# Fitting a nanobody to a ferredoxin domain

An isoleucine set between a glycine and a cysteine, on a loop of the target, marked the middle of the binding site. The target was a (2Fe-2S) ferredoxin domain-containing protein from Hyphomicrobiales, and the binder was a nanobody. All structures and binding effects described here were predicted by computer, and none was measured.

Target sequence: MTIMPNKSSLPIARPKRPPPVLICGKCLSKIDGGKKLKHALKAELKQAAAAHGSKRPKLVTTGCLGICPKRAVVTASAPTLGRGEYVLLEQRKELEEAVTALMNQS

Starting nanobody: EVQLVESGGRLVRTGGSLRLSCAASGDISRIFAMGWFRQAPGKEREVVAEIDTEDGYTWHADFVKGRFTISRDNAKNTVYLQMNSLKPEDTAVYYCAALVKYSGIAVGYHWGQGTQVTVSS

Co-folded model of the target and the binder:
């Protein structure tokens, strides 16, 4: 664990693992095949992280991020939230695009 | 840009009824879902009801089923929350939200400022 200089009165821990990727649990429970889609996203994150020589971001299931669309799962990451964006994952064929967006810093 | 304005929140007695309105404006063609959320003091914000703005499919949380109904008018710029059989537990700030397509698979949430509903004993 790396401790970075902090600017607040509270101590801050900065783990070396990349920030987590968030996935809405309610969205997952509303769609058929949500467990398989979550597993596939985890695998795609692992592949993308390996290509960059880094550890896979932890995939964290959250409560509501907002509205859960009818047939899609809302995901987010530190980069996407920094842009005010979320990534909509509807089908497995979108996984490469989704992971690119979730891991892309701009 | 999408803007949401809630109205209709007020003080009502237990057992009463109230209709909340949410008017959407701006780049509304990109809205594909809308919903109502609420937050009581000291509690996390929670989803009350959702509506798909393309096909009208609705979803309601179990704690409001049979009492609250989300709906949308034919103009598709306004959603409503009809609230019947109100209880003191329903006291909260009610927020309208929209899920908006940006580009590709990127989406965003847009929130109103909230409207206060208070249910007295």
């Amino acid at each position: 664990m790396t401790i970075m200089p902090n600017k607040s009165s509270l101590p801050i821990a900065r783990p070396k693992r990349p920030p987590p990727v968030l996935i809405c649990g309610k969205c997952l429970s509303k769609i058929d095949g949500g467990k398989k889609l979550k597993h596939a996203l985890k695998a795609e994150l692992k592949q993308a992280a390996a290509a960059h020589g880094s550890k896979r971001p932890k995939l964290v299931t959250t409560g509501c991020l907002g509205i859960c669309p009818k047939r899609a799962v809302v995901t987010a990451s530190a980069p996407t939230l920094g842009r005010g964006e979320y990534v909509l994952l509807e089908q497995r064929k979108e996984l490469e695009e989704a992971v690119t967006a979730l891991m892309n810093q701009s | 840009e999408v803007q949401l304005v809630e109205s209709g929140g007020r003080l009502v007695r237990t057992g009463g009824s109230l209709r909340l309105s949410c008017a959407a404006s701006g780049d509304i063609s990109r809205i594909f879902a809308m919903g109502w959320f609420r937050q009581a003091p000291g509690k996390e914000r929670e989803v009350v009801a959702e509506i798909d703005t393309e096909d009208g499919y609705t979803w309601h949380a179990d704690f409001v089923k049979g009492r609250f109904t989300i709906s949308r008018d034919n103009a598709k710029n306004t959603v409503y929350l009809q609230m019947n059989s109100l209880k003191p537990e329903d006291t909260a700030v009610y927020y309208c939200a929209a899920l908006v397509k940006y580009s590709g698979i990127a989406v965003g949430y847009h929130w109103g400022q909230g409207t206060q509903v208070t249910v007295s004993s």

Numbering runs sequentially along each chain and follows no antibody scheme. In the starting model, the nanobody's framework and its binding loops CDR2 and CDR3 surrounded that isoleucine, target I67. CDR3 also paired backbone to backbone with the target strand from Y86 to L88, while CDR2 faced target lysines K26, K30 and K70. Each mutant was made by swapping nanobody residues in the baseline, meaning the best design up to that point.

1. The first mutant combined F32V and Y109N. In CDR1, F32 had rested on target L88. In CDR3, Y109 had covered target L65, G66, I67, V74 and Y86 and hydrogen-bonded to the I67 backbone. When these swaps were applied, predicted binding went down sharply, and the starting design remained the baseline. No reliable bound structure emerged, so the new contacts were unknown. Both replacements may have been too short to reach the target.

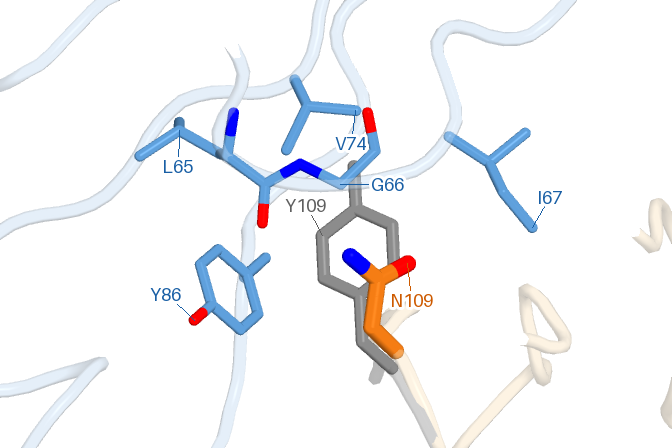
Y109N beside target L65, G66, I67, V74 and Y86, with the old side chain in gray, the new one in orange and target residues in blue. These views use one predicted model apiece and draw its polar contacts as dashes; some don't hold up in repeat predictions, and the text doesn't count them.

2. A97I and I105M both lay in CDR3, where A97 had touched target I67, and I105 had lain against target V87, E97 and A98 while pairing with the L88 backbone. Built from the baseline, this mutant was predicted to be much the weaker binder and was dropped. It could not be placed on the target with confidence. Isoleucine may have crowded the space that alanine filled, though the flexible methionine could also have been responsible.

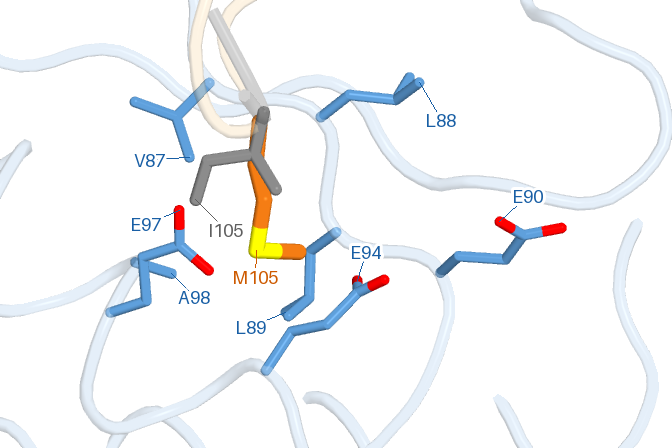
I105M with target V87, L88, E97, A98 and their neighbours.

3. D55E lengthened a CDR2 residue that had formed a salt bridge with target K70. V107W enlarged a CDR3 residue that had paired with the backbone of target Y86 and leaned on Y86 and L88. All told, the mutant was computed to bind far more weakly, with no dependable complex, and the baseline stood. Valine suits an extended strand, and tryptophan was plausibly too bulky where the chains ran so close.

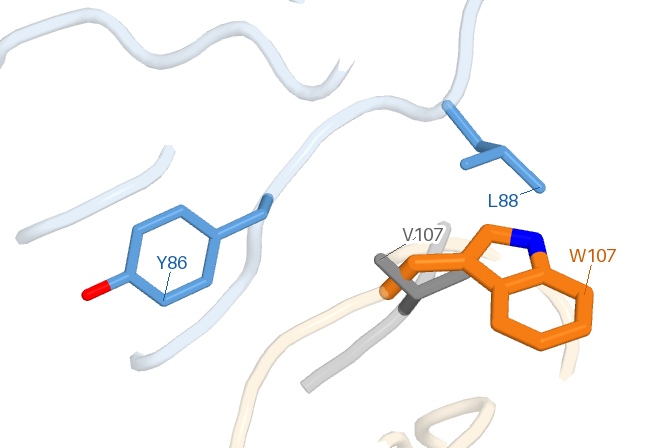
V107W next to target Y86 and L88.

4. I105V and A106Y changed neighbours in CDR3. I105 had contacted target V87, E97, A98 and the L88 backbone, whereas A106 had only grazed target E85 and Y86. Once the swaps were introduced, the predicted interaction strengthened, and this mutant became the baseline. V105 gave up A98 but kept the other contacts. Y106 lay across target E85, V87 and A101 and hydrogen-bonded to N104 and the A101 backbone. Tyrosine, which offers both a broad ring and a polar tip, probably supplied the gain, although neither swap was tested alone.

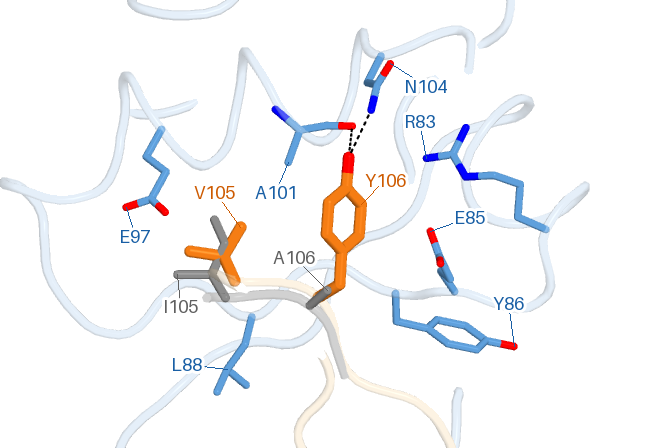
I105V and A106Y among target R83, E85, Y86, L88, E97, A101 and N104.

5. V105H replaced the valine that had sat on target V87 and E97, and Y109M replaced the tyrosine spanning the target's I67 loop, V74 and Y86. With these swaps applied, modelled binding fell steeply, and neither was kept. The bound arrangement was uncertain. Methionine could not have donated the tyrosine's hydrogen bond, and histidine may have fitted poorly beside the target strand.

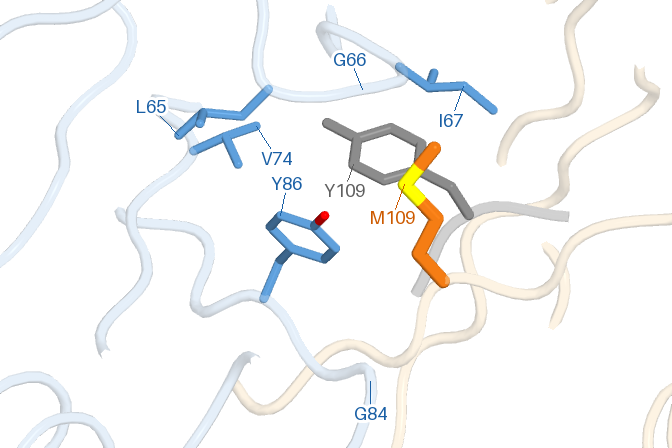
Y109M with target L65, G66, I67, V74, G84 and Y86.

6. D55G removed the side chain that had paired with target K70, while Y109I exchanged the tyrosine that had bonded to the target I67 backbone. The resulting mutant was predicted to be a far weaker binder than the baseline and was set aside. No trustworthy complex was available to inspect, but losing a salt bridge together with a hydrogen bond was a reasonable explanation. Glycine might also have loosened CDR2.

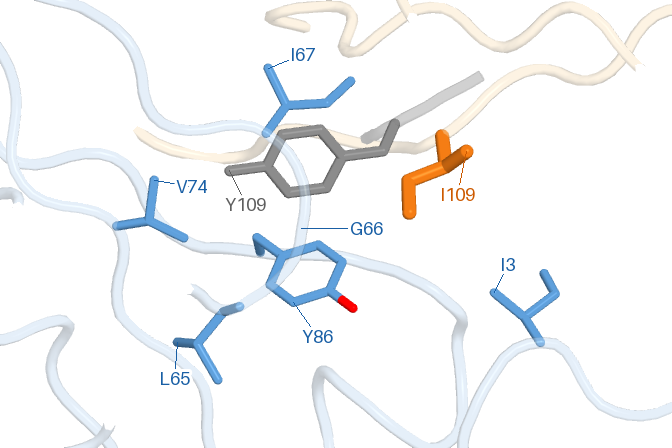
Y109I near target L65, G66, I67, V74 and Y86.

7. E50L was paired with Y102A. In CDR2, E50 had bridged target K26 and K30, touched I67 and C68, and hydrogen-bonded to the C68 backbone. In CDR3, Y102 had rested against target E85. Overall, the mutant was expected to bind much more weakly, had no well-defined position on the target, and was discarded. Leucine probably left the target lysines without a countercharge, though the lost tyrosine may have added to the cost.

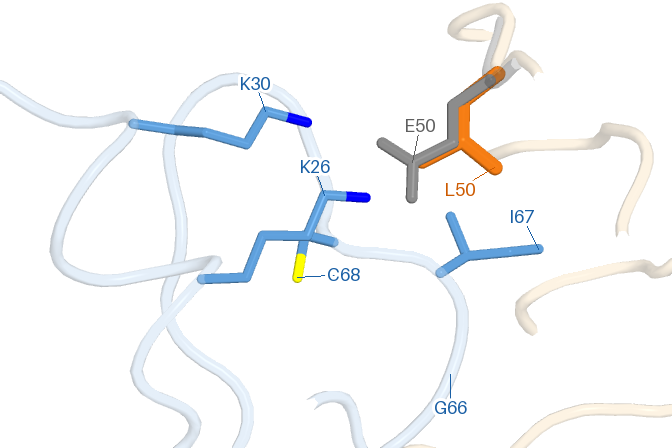
E50L facing target K26, K30, G66, I67 and C68.

8. F32R and Y109Q replaced two aromatic residues. In this baseline, F32 had touched target P69 and L88, and Y109 had still spanned the target's I67 loop, V74 and Y86. With both introduced, the modelled interaction grew stronger, and the swaps were carried forward. R32 stayed on P69 and formed a salt bridge with target E90. Q109 hydrogen-bonded to the backbones of target L65 and I67 while touching G66 and Y86. Elsewhere, nanobody A33 met target P69, nanobody F37 met target C64, and nanobody D52 bonded to the target K70 backbone. Glutamine, one carbon longer than asparagine, may have had the reach to satisfy the loop's backbone, but its share could not be separated from the arginine's.

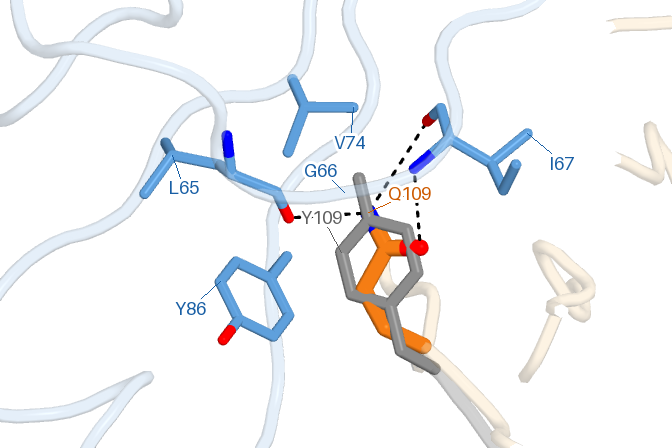
Y109Q alongside target L65, G66, I67, V74 and Y86.

9. V105E and Y106E put adjacent acids into CDR3. V105 had contacted target V87 and E97, and Y106 had covered target E85, V87 and A101 while hydrogen-bonding to R83. When the pair was applied, predicted binding dropped heavily, so the baseline was retained. Although no convincing complex formed, the likely trouble was negative charge placed near target E85 and E97, along with poorer cover for the nonpolar V87.

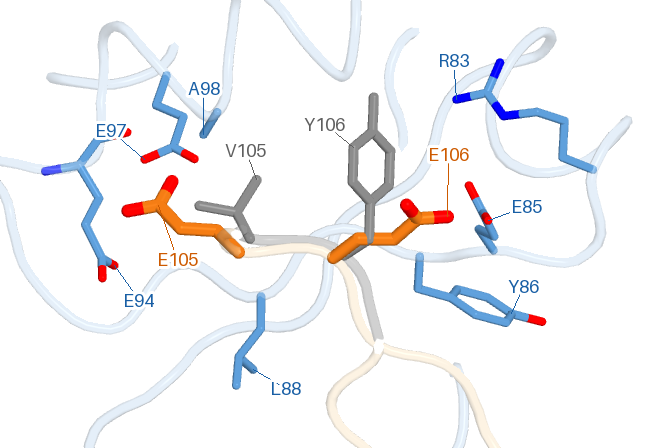
V105E and Y106E with target R83, E85, Y86, L88, E94, E97 and A98.

10. Y57E altered a CDR2 tyrosine that had lain along target K70, and Q109M altered the glutamine bonded to the backbones of target L65 and I67. Made from the baseline, this mutant was computed to be by far the weaker binder and was not kept. Its contacts could not be read reliably. Methionine resembles glutamine in size but lacks its amide, so lost hydrogen bonds were one plausible cause, and the missing ring at position 57 was another.

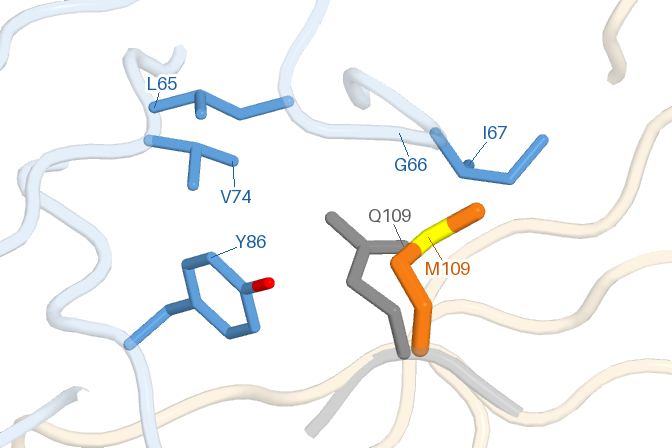
Q109M beside target L65, G66, I67, V74 and Y86.

11. M34E changed a CDR1 residue that had only brushed target I67, and V107I added a carbon to the valine on target Y86 and L88. All told, the mutant was predicted to bind far more weakly, and the baseline stayed. E34 still hardly met I67, while I107 kept the valine's contacts and added target V74, so the contacts did not explain the loss. Position 34 usually points into a nanobody's core, where a charge could have disturbed the fold.

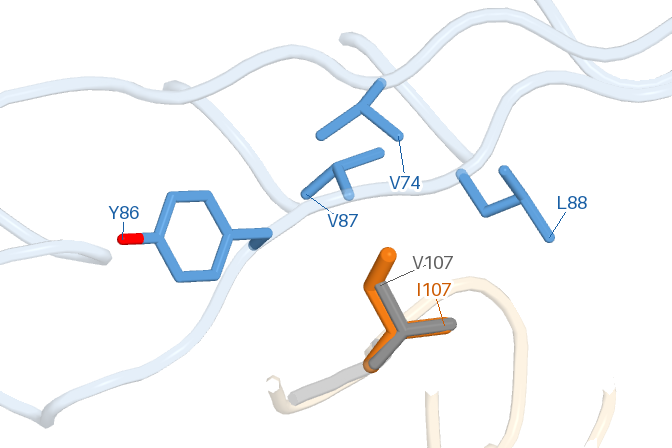
V107I against target V74, Y86, V87 and L88.

12. R32I and A33K changed adjacent CDR1 residues that had both touched target P69, with R32 also bridging to target E90. Once they were introduced, the computed interaction weakened greatly, and the mutant was dropped without a credible bound structure. Isoleucine could not have kept the salt bridge, and lysine may have been too long for the space beside the target proline.

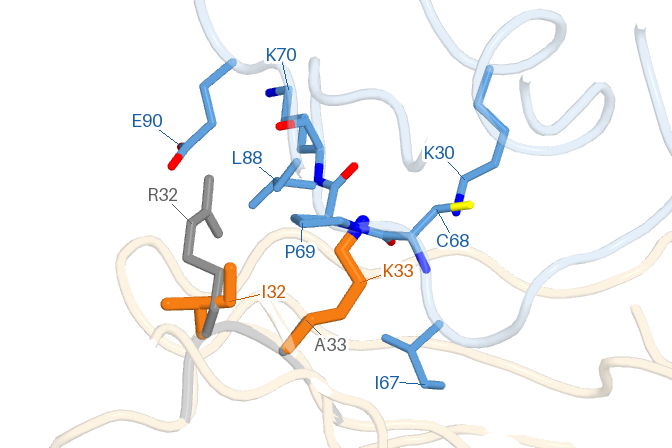
R32I and A33K among target K30, I67, C68, P69, K70, L88 and E90.

13. R32L came with E50R. R32 had engaged target P69 and E90, and E50 had engaged target K26, K30 and the C68 backbone. Applying the swaps sent predicted binding far down, and the baseline held. The complex was too uncertain to interpret, but arginine at position 50 would probably have been repelled by the target lysines, while leucine offered E90 no partner.

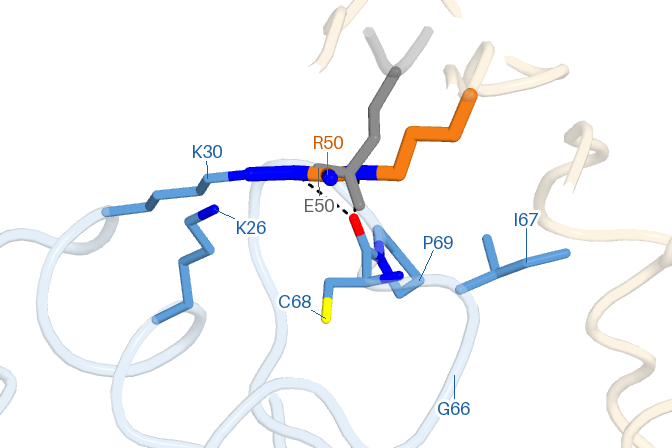
E50R with target K26, K30 and the loop from G66 to P69.

14. L99D and V107E made two nonpolar CDR3 residues acidic. L99 had nestled among target I67, P69 and L88, and V107 had rested on target Y86 and L88. Compared with the baseline, this was a much weaker binder in the prediction, with no settled placement, and it was discarded. Burying carboxylates against such a greasy surface would likely have stripped away their water with little in return.

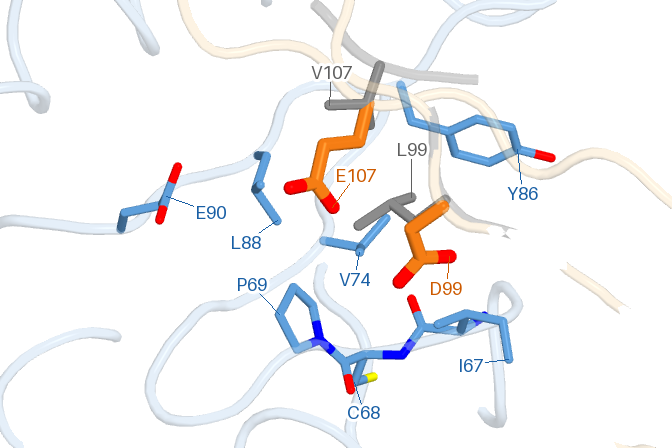
L99D and V107E near target I67, C68, P69, V74, Y86, L88 and E90.

15. W59D replaced a CDR2 tryptophan that had leaned on target K30, and V107L replaced the valine paired with target Y86. Taken together, the swaps gave far weaker modelled binding and were not retained. No reliable contacts were obtained. An acid near a lysine can help, but the short aspartate may not have made up for the tryptophan's broad face. Leucine also favors a strand less than valine does.

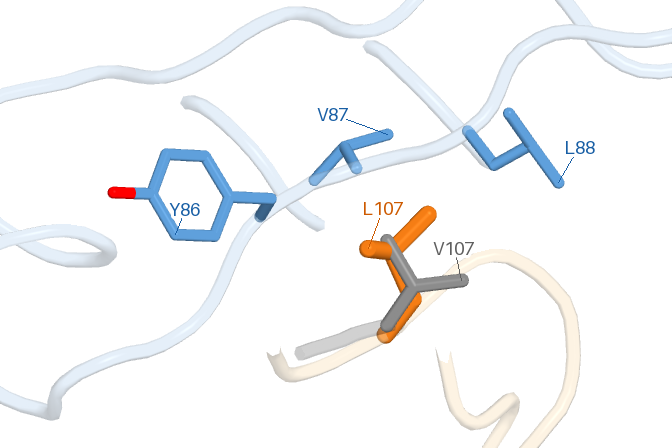
V107L beside target Y86, V87 and L88.

16. L99W enlarged the residue among target I67, P69 and L88. Y106A restored the original alanine where tyrosine had contacted target R83, E85, V87 and A101. With these in place, the predicted interaction weakened severely, and the baseline was unchanged. The mutant's position on the target was unresolved. Tryptophan may have overfilled the space between the target's loop and strand, while alanine presumably surrendered the tyrosine's contacts.

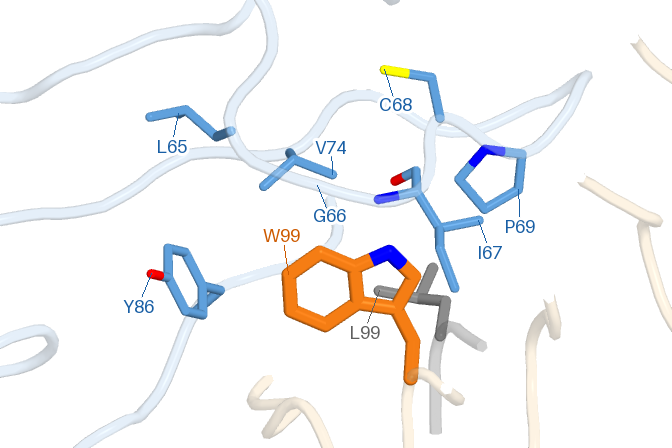
L99W with the target loop from L65 to P69, plus V74 and Y86.

17. K101R and Y102R placed two arginines in CDR3. K101 had formed a salt bridge with target E90, and Y102 had lain against target E85. When the swaps were applied, predicted binding went up, and this mutant became the baseline. R101 preserved the bridge to E90, while R102 formed one with E85 and hydrogen-bonded to the target G84 backbone. Better charge matching along this acidic stretch was the likely reason. The new contacts pointed to R102, but the swaps were only tested together.

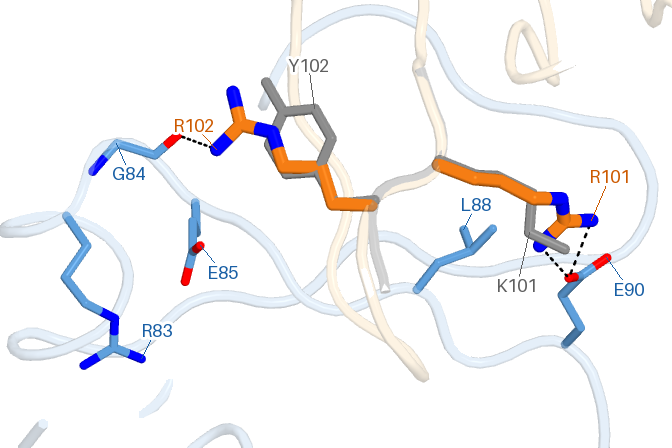
K101R and Y102R facing target R83, G84, E85, L88 and E90.

18. V105P and Y106Q returned to the segment beside the target strand. V105 had met target V87, E97 and the L88 backbone. Y106 had covered target E85, V87 and A101, with hydrogen bonds to R83, N104 and the A101 backbone. This mutant was predicted to be much weaker than the baseline and was set aside. P105 kept the valine's contacts, but Q106 touched only E85 and A101. Nanobody W59 gained target K26, whereas nanobody F37 lost target C64, and nanobody Q109 lost target G66 and its bond to I67. The missing ring, the rigid proline or both may have shifted the wider interface.

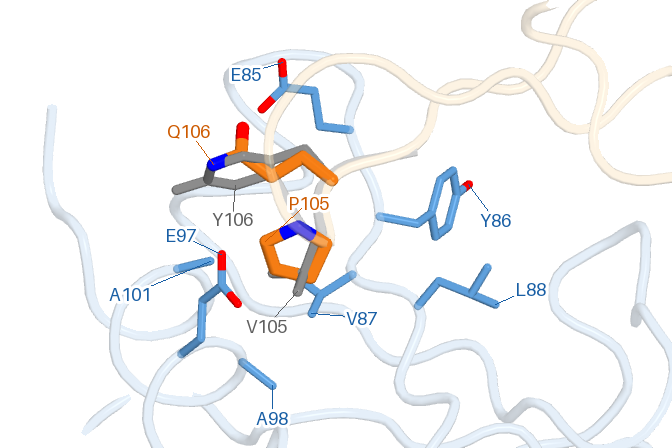
V105P and Y106Q along target E85 to L88, with E97, A98 and A101.

19. M34D put an acid where methionine had scarcely reached target I67, and D55N neutralized the partner of target K70. All told, the mutant was computed to bind far more weakly and was not adopted. D34 remained at the fringe of I67, and N55 merely grazed target K70 and R71. Nanobody W59 gained target K26, but nanobody F37 and E50 no longer pressed on target C64 and C68, respectively. The broken salt bridge and a charge in the nanobody's core were both plausible causes.

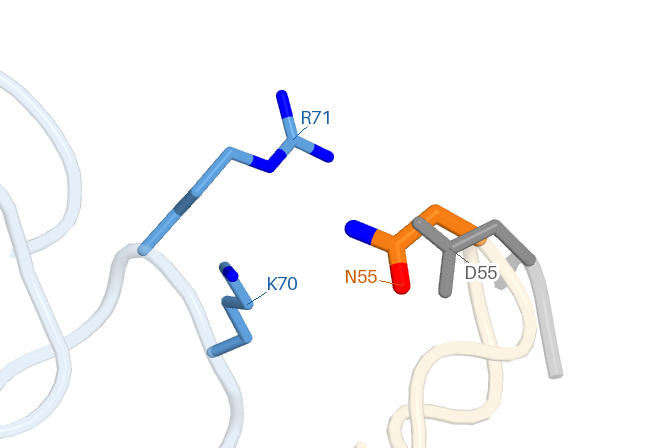
D55N near target K70 and R71.

The best design overall was mutant 17, which carried F32R, K101R, Y102R, I105V, A106Y and Y109Q. It was predicted to bind far better than the starting nanobody, and its interface was modelled with confidence.

Final nanobody: EVQLVESGGRLVRTGGSLRLSCAASGDISRIRAMGWFRQAPGKEREVVAEIDTEDGYTWHADFVKGRFTISRDNAKNTVYLQMNSLKPEDTAVYYCAALVRRSGVYVGQHWGQGTQVTVSS

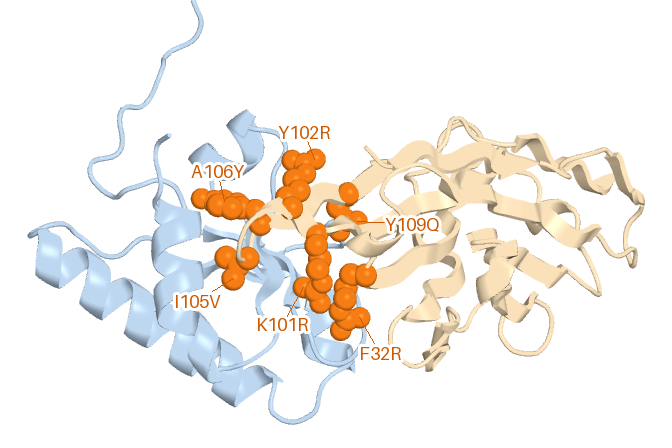
The whole final complex, with the target in pale blue, the nanobody in pale orange and the side chains that differ from the start as orange spheres.

For this target, the predictions favored a closely fitted nonpolar centre. Nanobody F37, A97, L99 and W111 enclosed the target's I67 loop, with a small A33 beside target P69. Position 109 did best with a side chain able to reach and hydrogen-bond to that loop's backbone, as glutamine or tyrosine could. Along the target strand, the favored pattern was a compact valine at nanobody positions 105 and 107, both paired through the backbone, with a tyrosine between them reaching toward target A101 and N104.

Around that centre, the predictions favored complementary charge. Nanobody E50 and D55 answered target K26, K30 and K70, helped by the rings of nanobody Y57 and W59, while arginines at nanobody positions 32, 101 and 102 answered target E90 and E85. They disfavored mutants that removed those salt bridges, put acids at nanobody positions 34, 99 or 105 to 107, or added bulk at 97, 99 or 107. Because every mutant carried two swaps, these patterns were better supported than the verdict on any single residue.